User: My target is a DUF4440 domain-containing protein from Lysobacter, and I have a 91-residue minibinder to improve against it.
Target sequence: MRRFLTLVAILLVLSGCSRTPPEQALRRTIAQMQTAIEERDASTLADGVAQDFIGPDGMDRKAAQRLAAVVFLQNKQVGVTLGPLDIKLQPGGATVRCTAAMTGGDSALLPTSGEIYDVTMQWRQDGDDWELVSAEWEPKL
Starting binder: MKEKILELAEEFKEKIEEVLKKYNLEINSVEAYNLSDDEIMVGYRVYPPAKGFEIKGVYFFDPDEYDEEEVKEILEKEFEEFKEEVKELLQ

This is the structural model for those sequences.
Amino acid sequence: MRRFLTLVAILLVLSGCSRTPPEQALRRTIAQMQTAIEERDASTLADGVAQDFIGPDGMDRKAAQRLAAVVFLQNKQVGVTLGPLDIKLQPGGATVRCTAAMTGGDSALLPTSGEIYDVTMQWRQDGDDWELVSAEWEPKL
Amino acid sequence: MKEKILELAEEFKEKIEEVLKKYNLEINSVEAYNLSDDEIMVGYRVYPPAKGFEIKGVYFFDPDEYDEEEVKEILEKEFEEFKEEVKELLQ
């Protein structure tokens, strides 16, 4: 009797594990932010940013969204290419490091600017969703 | 109230667009939209490449900090200044 109930309980737990793996969900969120940047959508970009976000020089979420809106106003075309994501999962969070190549201008064929950054991000898990809690970026050259 | 501020921002955008179209300026951006639940963004950038000069203005309006009359006054003043800057550019 006890062995059967224990086995059933274990099986019920295993069959209940159908949610998206945390790393896969994080990669999807990062891709959605990349798409929002390339679509110049400052409203959607903030969907993945935590209310308590802290960026360079103490930039908060509102200031980061305003900065994006200004950059998008100044550039009719924006390109973002991410290098491989180095994801380190932690309880309730993740640290993500990558390079980012960013271009801007009035034409995708003839960009007027291009920068490469080393990016470090801190992410917090909220259920099946992820939110960006901090970001730092440093010019690579 | 937020809808009224957005309507004023969209009217400003249209007025800027009419001036740019009238003078056939080559590179421009004019945007008015809900940036977030807390803010309306309105802004323009005019870039006349031949002179290397740029005319631009950007505003963020929080409906809890601005009423419709304040927004109207700000945007009317900005539009008058924009018209003067364009007039000087084309001289």
């Amino acid at each position: 009797m006890r062995r059967f109930l224990t086995l059933v309980a274990i099986l019920l737990v295993l069959s209940g594990c159908s949610r998206t793996p945390p790393e896969q969900a994080l990669r999807r969120t990062i891709a959605q932010m990349q798409t929002a940047i390339e679509e110049r959508d400052a409203s959607t970009l903030a969907d993945g940013v935590a209310q308590d976000f802290i960026g360079p020089d103490g930039m908060d979420r509102k200031a980061a969204q305003r900065l994006a809106a200004v950059v998008f106003l100044q550039n009719k075309q924006v390109g973002v290419t991410l290098g491989p994501l180095d994801i380190k999962l932690q309880p309730g969070g993740a640290t993500v490091r990558c390079t980012a190549a960013m271009t801007g201008g009035d034409s995708a064929l003839l960009p007027t600017s291009g920068e490469i950054y080393d990016v470090t991000m801190q992410w917090r898990q909220d259920g099946d969703d992820w939110e960006l809690v901090s970001a730092e970026w440093e010019p690579k050259l | 109230m937020k809808e009224k501020i957005l309507e004023l921002a969209e009217e400003f955008k249209e007025k800027i667009e009419e001036v740019l179209k009238k003078y056939n300026l080559e590179i421009n951006s004019v945007e008015a939209y809900n940036l977030s639940d807390d803010e309306i963004m309105v802004g323009y950038r005019v870039y006349p490449p031949a002179k290397g000069f740029e005319i631009k203005g950007v505003y963020f309006f929080d409906p809890d900090e601005y009423d419709e009359e304040e927004v109207k006054e700000i945007l009317e003043k900005e539009f008058e200044e924009f018209k003067e800057e364009v007039k000087e550019l084309l001289q």
How does the binder sit, before I ask about mutations one variant at a time?

Expert: In the model, its three strands lie against two target helices and the loops beside them. That surface mixes greasy residues (A42, A69, V70, F72, L73) with basic ones (R40, K62, R66, K76). On the binder's first strand, N28 makes a backbone hydrogen bond to the target's K76, S29 bonds through its side chain to the backbone of L73, E31 forms a salt bridge with R40, and L35 packs on A42, Q65, R66 and A69. On the second strand, E39 pairs with K62 and R66, while R45 pairs with D106. F60, on the third strand, packs on R66, A69 and V70. Nothing here is measured: the structures are computed, and each change in binding is a structure prediction model's judgement of the interface. A variant becomes the working design only if it is predicted to bind better.

User: Start with I27N, N34D, R45H and K56M together. Does this variant bind the target less or more avidly than the starting design?

Expert: More avidly, by prediction, so all four mutations are carried forward. I27, in a loop, made only slight contact with the target's D106; N27 hydrogen-bonds to it. On the third strand, M56 packs on L73 and Q74, where K56 had little contact. H45 loses the salt bridge with D106 but packs on L73 and Q74, and D34 gives up a backbone bond to S43. A likely reason is that a greasy methionine suits L73 better than a charged lysine, though the four changes can't be credited separately.

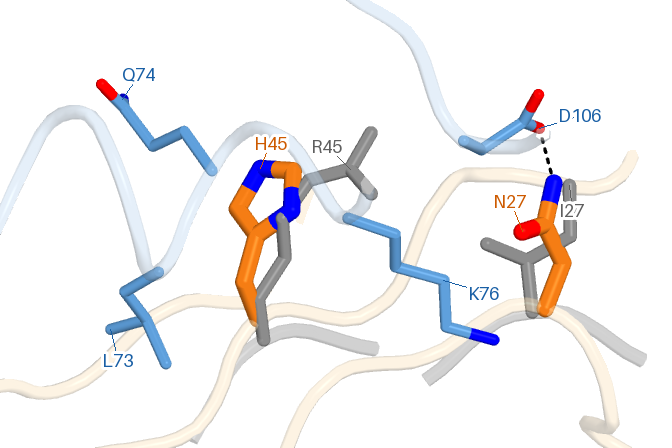
Close-up of I27N and R45H, with old side chains in gray, new ones in orange, and the target's L73, Q74, K76 and D106 in blue. Throughout, dashed lines are the polar contacts of just the one model drawn; the text follows the consensus of the predictions, so the two can differ.

User: State how the L35Y substitution alters the interaction between binder and target.

Expert: It is predicted to be diminished, and the working design keeps L35. This first-strand leucine packs on the target's A42 and Q65; Y35 keeps Q65 but loses A42. Tyrosine is bulkier and carries a polar hydroxyl, which probably suits the small, greasy A42 less well.

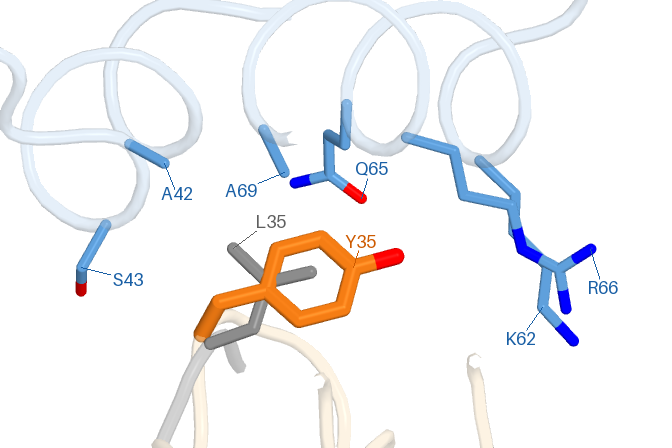
Close-up of L35Y near the target's A42, S43, K62, Q65, R66 and A69.

User: Would S29A be a step backward for this binder?

Expert: Yes, predicted binding worsens, so S29 stays. In the working design this first-strand serine packs on the target's L73. A29 only grazes L73 and K76, and Y47, elsewhere on the binder, loses its hydrogen bond to the backbone of Q74. Alanine is smaller and has no hydroxyl, so it probably has less to offer here.

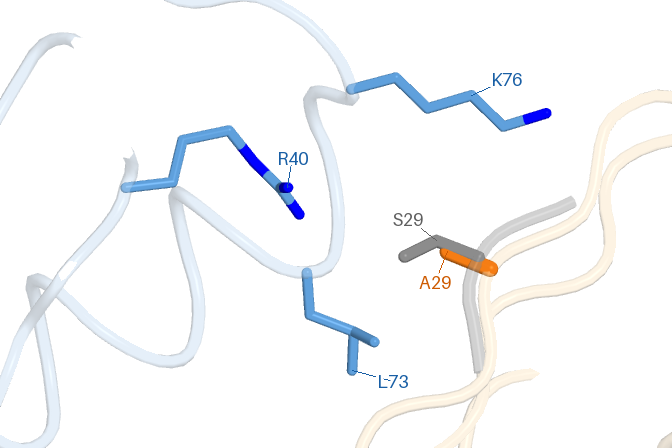
Close-up of S29A near the target's R40, L73 and K76.

User: Now Y47H. Does that variant bind less or more avidly than the working design?

Expert: Equally avidly, as far as the model can tell, so the working design is unchanged. That is surprising from the contacts. Y47, in a loop, hydrogen-bonds to the backbone of the target's Q74, N75 and K76 and packs on Q74, K76 and D106. H47 keeps only a light touch on Q74. My inference is that those loop contacts add little to the predicted binding.

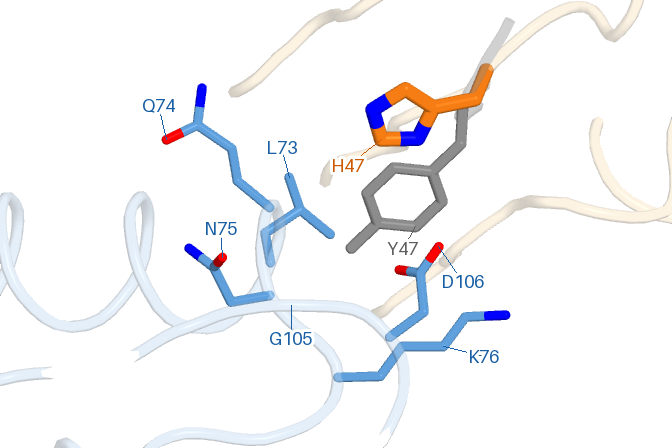
Close-up of Y47H near the target's L73, Q74, N75, K76, G105 and D106.

User: State how L35F, S36L, Y44L and Y47V, made together, alter the interaction.

Expert: They are predicted to leave it about the same, and none is kept. On the first strand, F35 holds A42 and Q65 and adds A69, while L36 packs on A42, S43, A46 and Q65, where S36 barely reached Q65. Against that, V47 has no steady contact with the target, and S29 stops packing on L73. L44, on the second strand, still only grazes L73. The extra greasy contact may be offset by the losses, but the combination can't show which mutation does what.

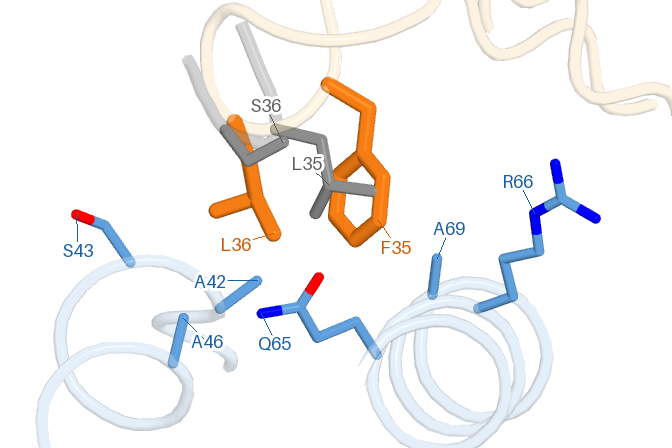
Close-up of L35F and S36L near the target's A42, S43, A46, Q65, R66 and A69.

User: Would H45Q be a step backward?

Expert: Yes, a large one by prediction, so H45 remains. On the second strand, H45 packs on the target's L73 and Q74; Q45 keeps Q74 only. Further off, L35 loses A42 and F60 loses A69, although Y33 gains packing on A69. Glutamine lacks histidine's aromatic ring, which may matter beside L73, but so large a drop isn't fully explained by these contacts.

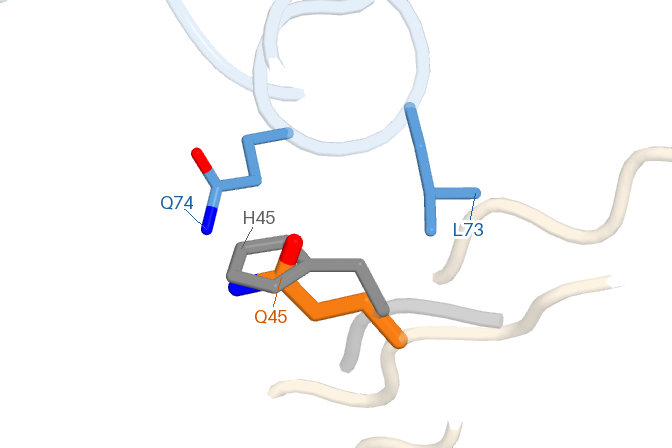
Close-up of H45Q near the target's L73 and Q74.

User: What about Y44V, one residue along that strand? Does it bind less or more avidly?

Expert: Far less avidly, according to the model, and Y44 stays. Yet both Y44 and V44 merely graze the target's L73. The visible losses are elsewhere: L35 no longer packs on A42, nor F60 on A69. The direct contacts don't explain the result, and I'd leave the cause open.

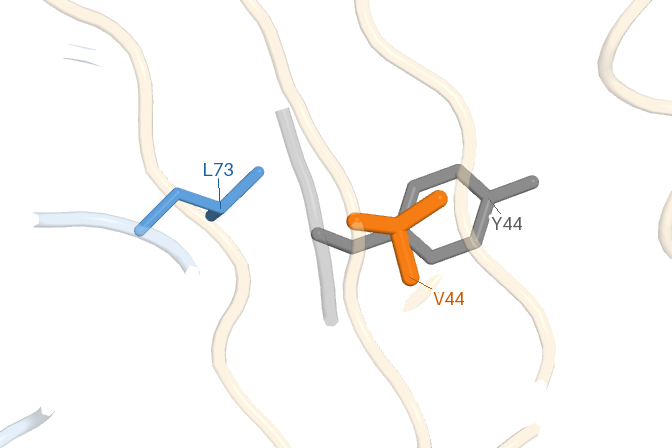
Close-up of Y44V near the target's L73.

User: State how E31Y alters the interaction.

Expert: It is predicted to be diminished, so E31 stays. This first-strand glutamate forms a salt bridge with the target's R40 and packs on L73. Y31 does a good deal in its place: it hydrogen-bonds to R40 and to the backbone of F72, and packs on F72 and L73. But N28 loses its backbone bond to K76, and L35 loses A42. The likely weakness is that tyrosine has no negative charge to set against R40.

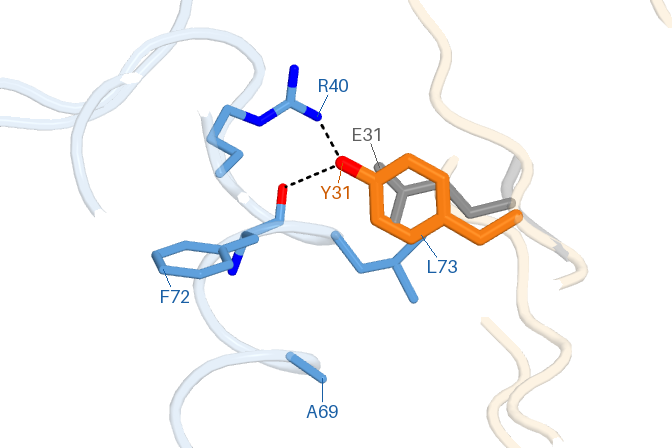
Close-up of E31Y near the target's R40, A69, F72 and L73.

User: Would E31L, D34S, L35E and F60W together be a step backward?

Expert: Yes, predicted binding falls sharply, and all four are dropped. The model no longer places the binder with confidence, so there are no new contacts worth reading. What is given up is clear: E31's salt bridge with R40, L35's packing on A42 and Q65, and F60's packing on R66, A69 and V70. Putting a charged glutamate where a leucine met A42 is a plausible problem, but the blame can't be divided.

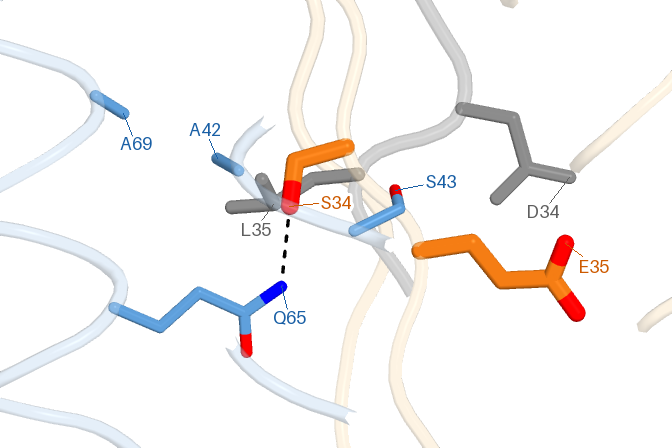
Close-up of L35E and D34S near the target's A42, S43, Q65 and A69.

User: Next, S36Q, E39R, M41Y and Y44M in one variant. Less or more avid than the working design?

Expert: Far less avid, the model predicts, and again without a trustworthy pose. The working design therefore keeps E39, which pairs with the target's K62 and R66 from the second strand, and M41, which packs on A69 and L73. An arginine at 39 would bring positive charge towards two basic residues, a likely source of repulsion, though the other three mutations may share the blame.

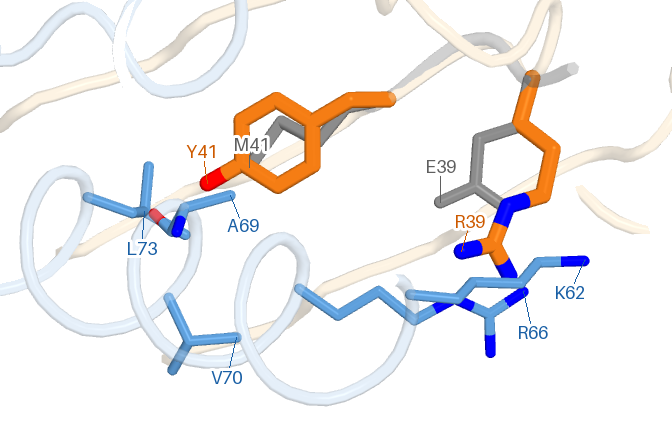
Close-up of E39R and M41Y, with the variant laid onto the earlier design's pose, near the target's K62, R66, A69, V70 and L73.

User: State how F60M alters the interaction.

Expert: It is predicted to be greatly diminished, so F60 stays. From the third strand, F60 packs on the target's R66, A69 and V70; M60 keeps only R66. S29 and Y33 both gain hydrogen bonds at R40, and Y33 packs on A42, but N28 loses its backbone bond to K76. Methionine is greasy too, so the missing aromatic ring is the likelier reason.

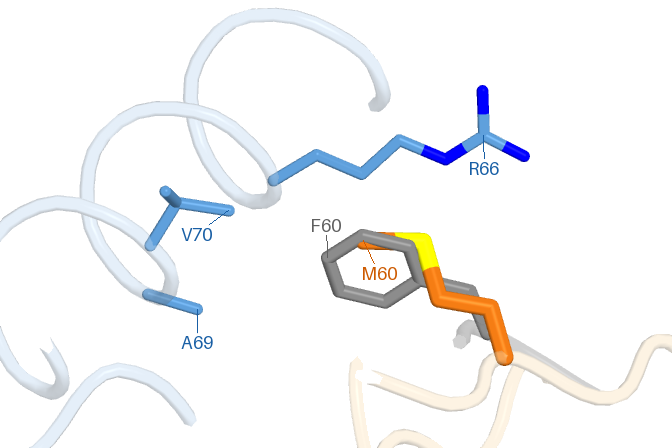
Close-up of F60M near the target's R66, A69 and V70.

User: Would E31A be a step backward?

Expert: Yes, binding is predicted to worsen, and E31 is retained. A31 only brushes the target's L73, and the salt bridge with R40 is gone. L35 also loses A42, and Y47 loses its bond to the backbone of Q74 and its packing on D106. As with E31Y, losing the negative charge opposite R40 is the probable reason.

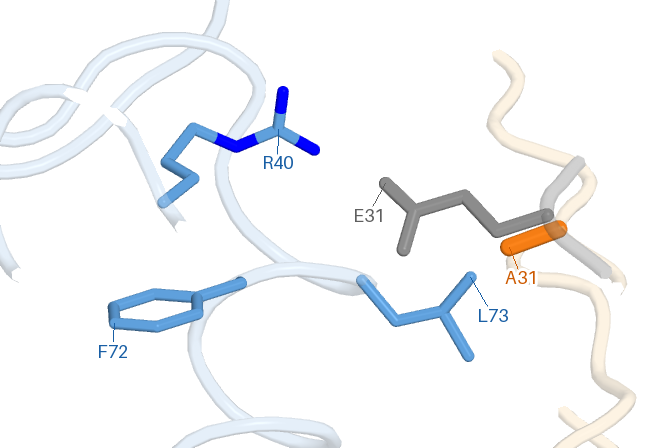
Close-up of E31A near the target's R40, F72 and L73.

User: Back to the loop with Y47R. Does it bind less or more avidly?

Expert: Equally avidly, by prediction, so Y47 stays. R47 keeps a hydrogen bond to the backbone of the target's Q74 and forms a salt bridge with D106, an attraction between opposite charges. It loses Y47's other backbone bonds and its packing on Q74 and K76, and M41 no longer packs on A69. Gains and losses may simply cancel.

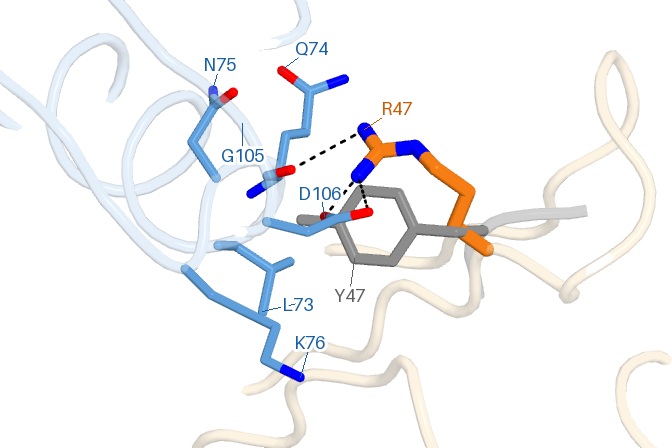
Close-up of Y47R near the target's L73, Q74, N75, K76, G105 and D106.

User: State how N27R, G43Y, H45Y and F60Y together alter the interaction.

Expert: It is predicted to be greatly diminished, and none is adopted. The model has no reliable placement for this variant. The working design's N27 bond to D106, H45 packing on L73 and Q74, and F60 packing on R66, A69 and V70 can't be assumed to survive. G43, on the second strand, sits close to L73, so a bulky tyrosine there might crowd it, but no single mutation can be singled out.

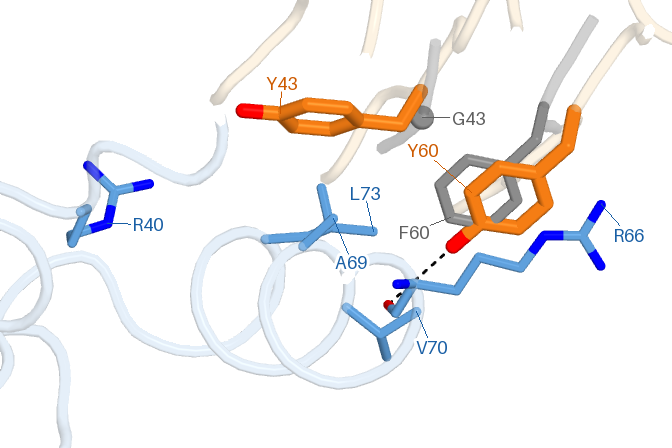
Close-up of F60Y and G43Y near the target's R40, R66, A69, V70 and L73.

User: Would F60V alone be a step backward?

Expert: Yes, a big one in the model, so F60 stays. V60 just grazes the target's R66 and loses A69 and V70. L35 also loses A42, M41 loses L73, and N28 loses its backbone bond to K76. New hydrogen bonds from S29 and Y33 at R40 don't make up for it. Valine is probably too small to fill phenylalanine's place.

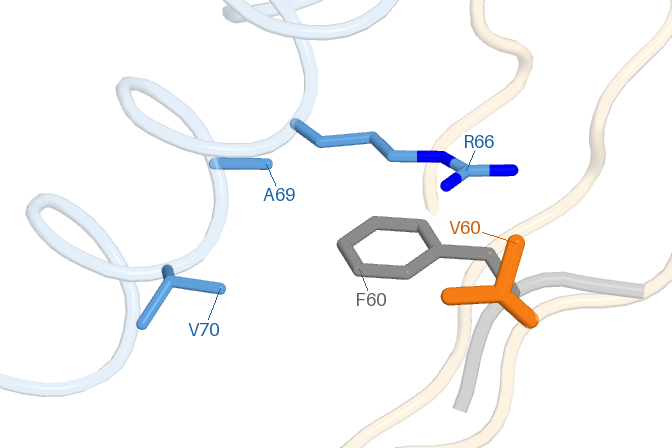
Close-up of F60V near the target's R66, A69 and V70.

User: And F60Y alone, which keeps the ring: less or more avid?

Expert: Less avid, by prediction, though the drop is smaller than for F60M or F60V. F60 is kept. Y60 packs on the target's R66 but not on A69 or V70, and D62 loses its salt bridge with K62. The ring may soften the loss, while the added hydroxyl is probably unwelcome near greasy A69 and V70.

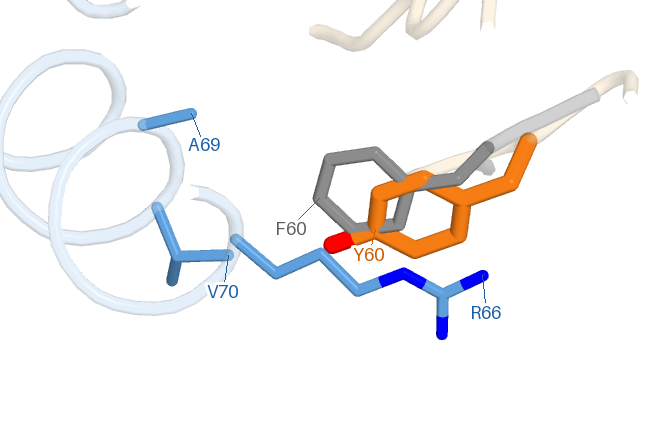
Close-up of F60Y near the target's R66, A69 and V70.

User: State how E39L alters the interaction.

Expert: It is predicted to be greatly diminished, so E39 remains. L39 packs on the target's K62, Q65 and R66, but both salt bridges, to K62 and R66, are gone. Greasy contact with two positively charged residues probably can't replace glutamate's opposite charge.

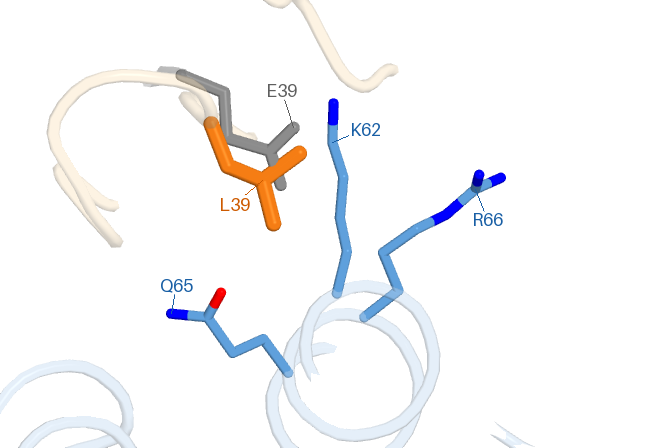
Close-up of E39L near the target's K62, Q65 and R66.

User: Would Y33F be a step backward?

Expert: No, a step forward, the model predicts, and F33 joins the working design. On the first strand, Y33 only skimmed the target's A42 and A69; F33 packs on A69 and F72. S29 also packs on K76, and S36 gains a backbone hydrogen bond to Q65. There are costs: L35 loses A42, H45 loses L73, and F60 loses A69. Removing a polar hydroxyl beside greasy residues is the likely benefit.

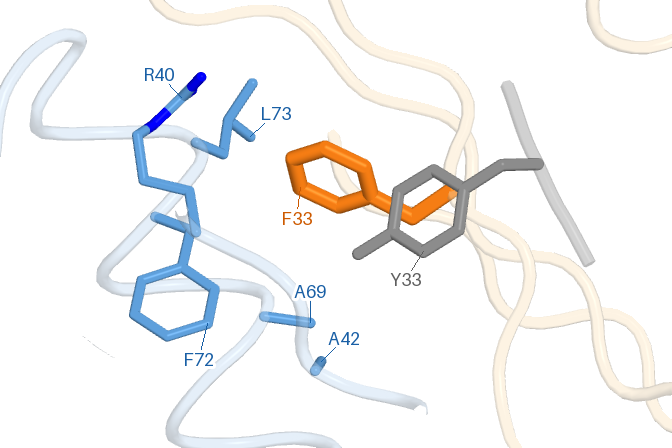
Close-up of Y33F near the target's R40, A42, A69, F72 and L73.

User: So where does that leave the best design?

Expert: It is the starting binder plus I27N, N34D, R45H, K56M and Y33F, predicted to bind far better than the start, with a confidently modelled interface.
Best design: MKEKILELAEEFKEKIEEVLKKYNLENNSVEAFDLSDDEIMVGYHVYPPAKGFEIMGVYFFDPDEYDEEEVKEILEKEFEEFKEEVKELLQ

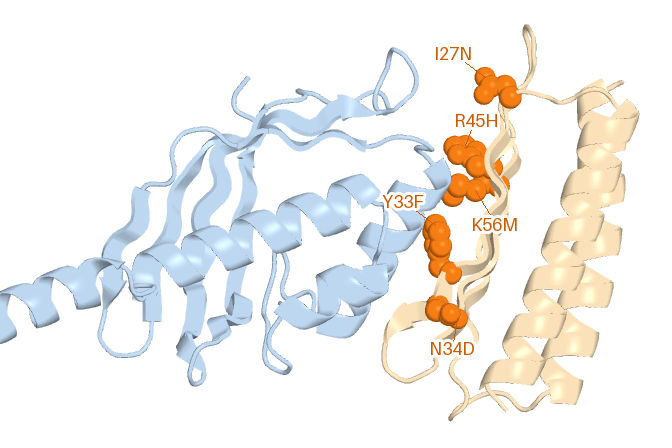
The whole final complex, with the target in pale blue, the binder in pale orange, and the side chains that differ from the start as orange spheres.

User: What does this target want from a binder, then?

Expert: The predictions favor negative charge facing its basic residues: glutamate at 31 for R40, and at 39 for R66. Neither alanine nor tyrosine replaces E31, and leucine fails at 39. D62's salt bridge with K62 fits the pattern but was never tested directly.

Around A69, V70 and F72, they favor aromatic rings without a hydroxyl. Phenylalanine beats tyrosine at both 33 and 60, and methionine or valine at 60 does worse still. At 35, leucine is preferred to tyrosine; phenylalanine held level only alongside other changes. Serine at 29 is worth keeping near L73.

Histidine at 45 is far better than glutamine, and tyrosine at 44 far better than valine, though the contacts don't fully say why. N27 and M56 look useful but arrived with other mutations, so their separate worth is unknown. Position 47 is forgiving, which leaves it free for other needs.

What to avoid is losing the acids opposite R40, K62 and R66, trimming F60, or placing polar groups against the greasy patch. Whether any of these designs binds in reality remains to be tested.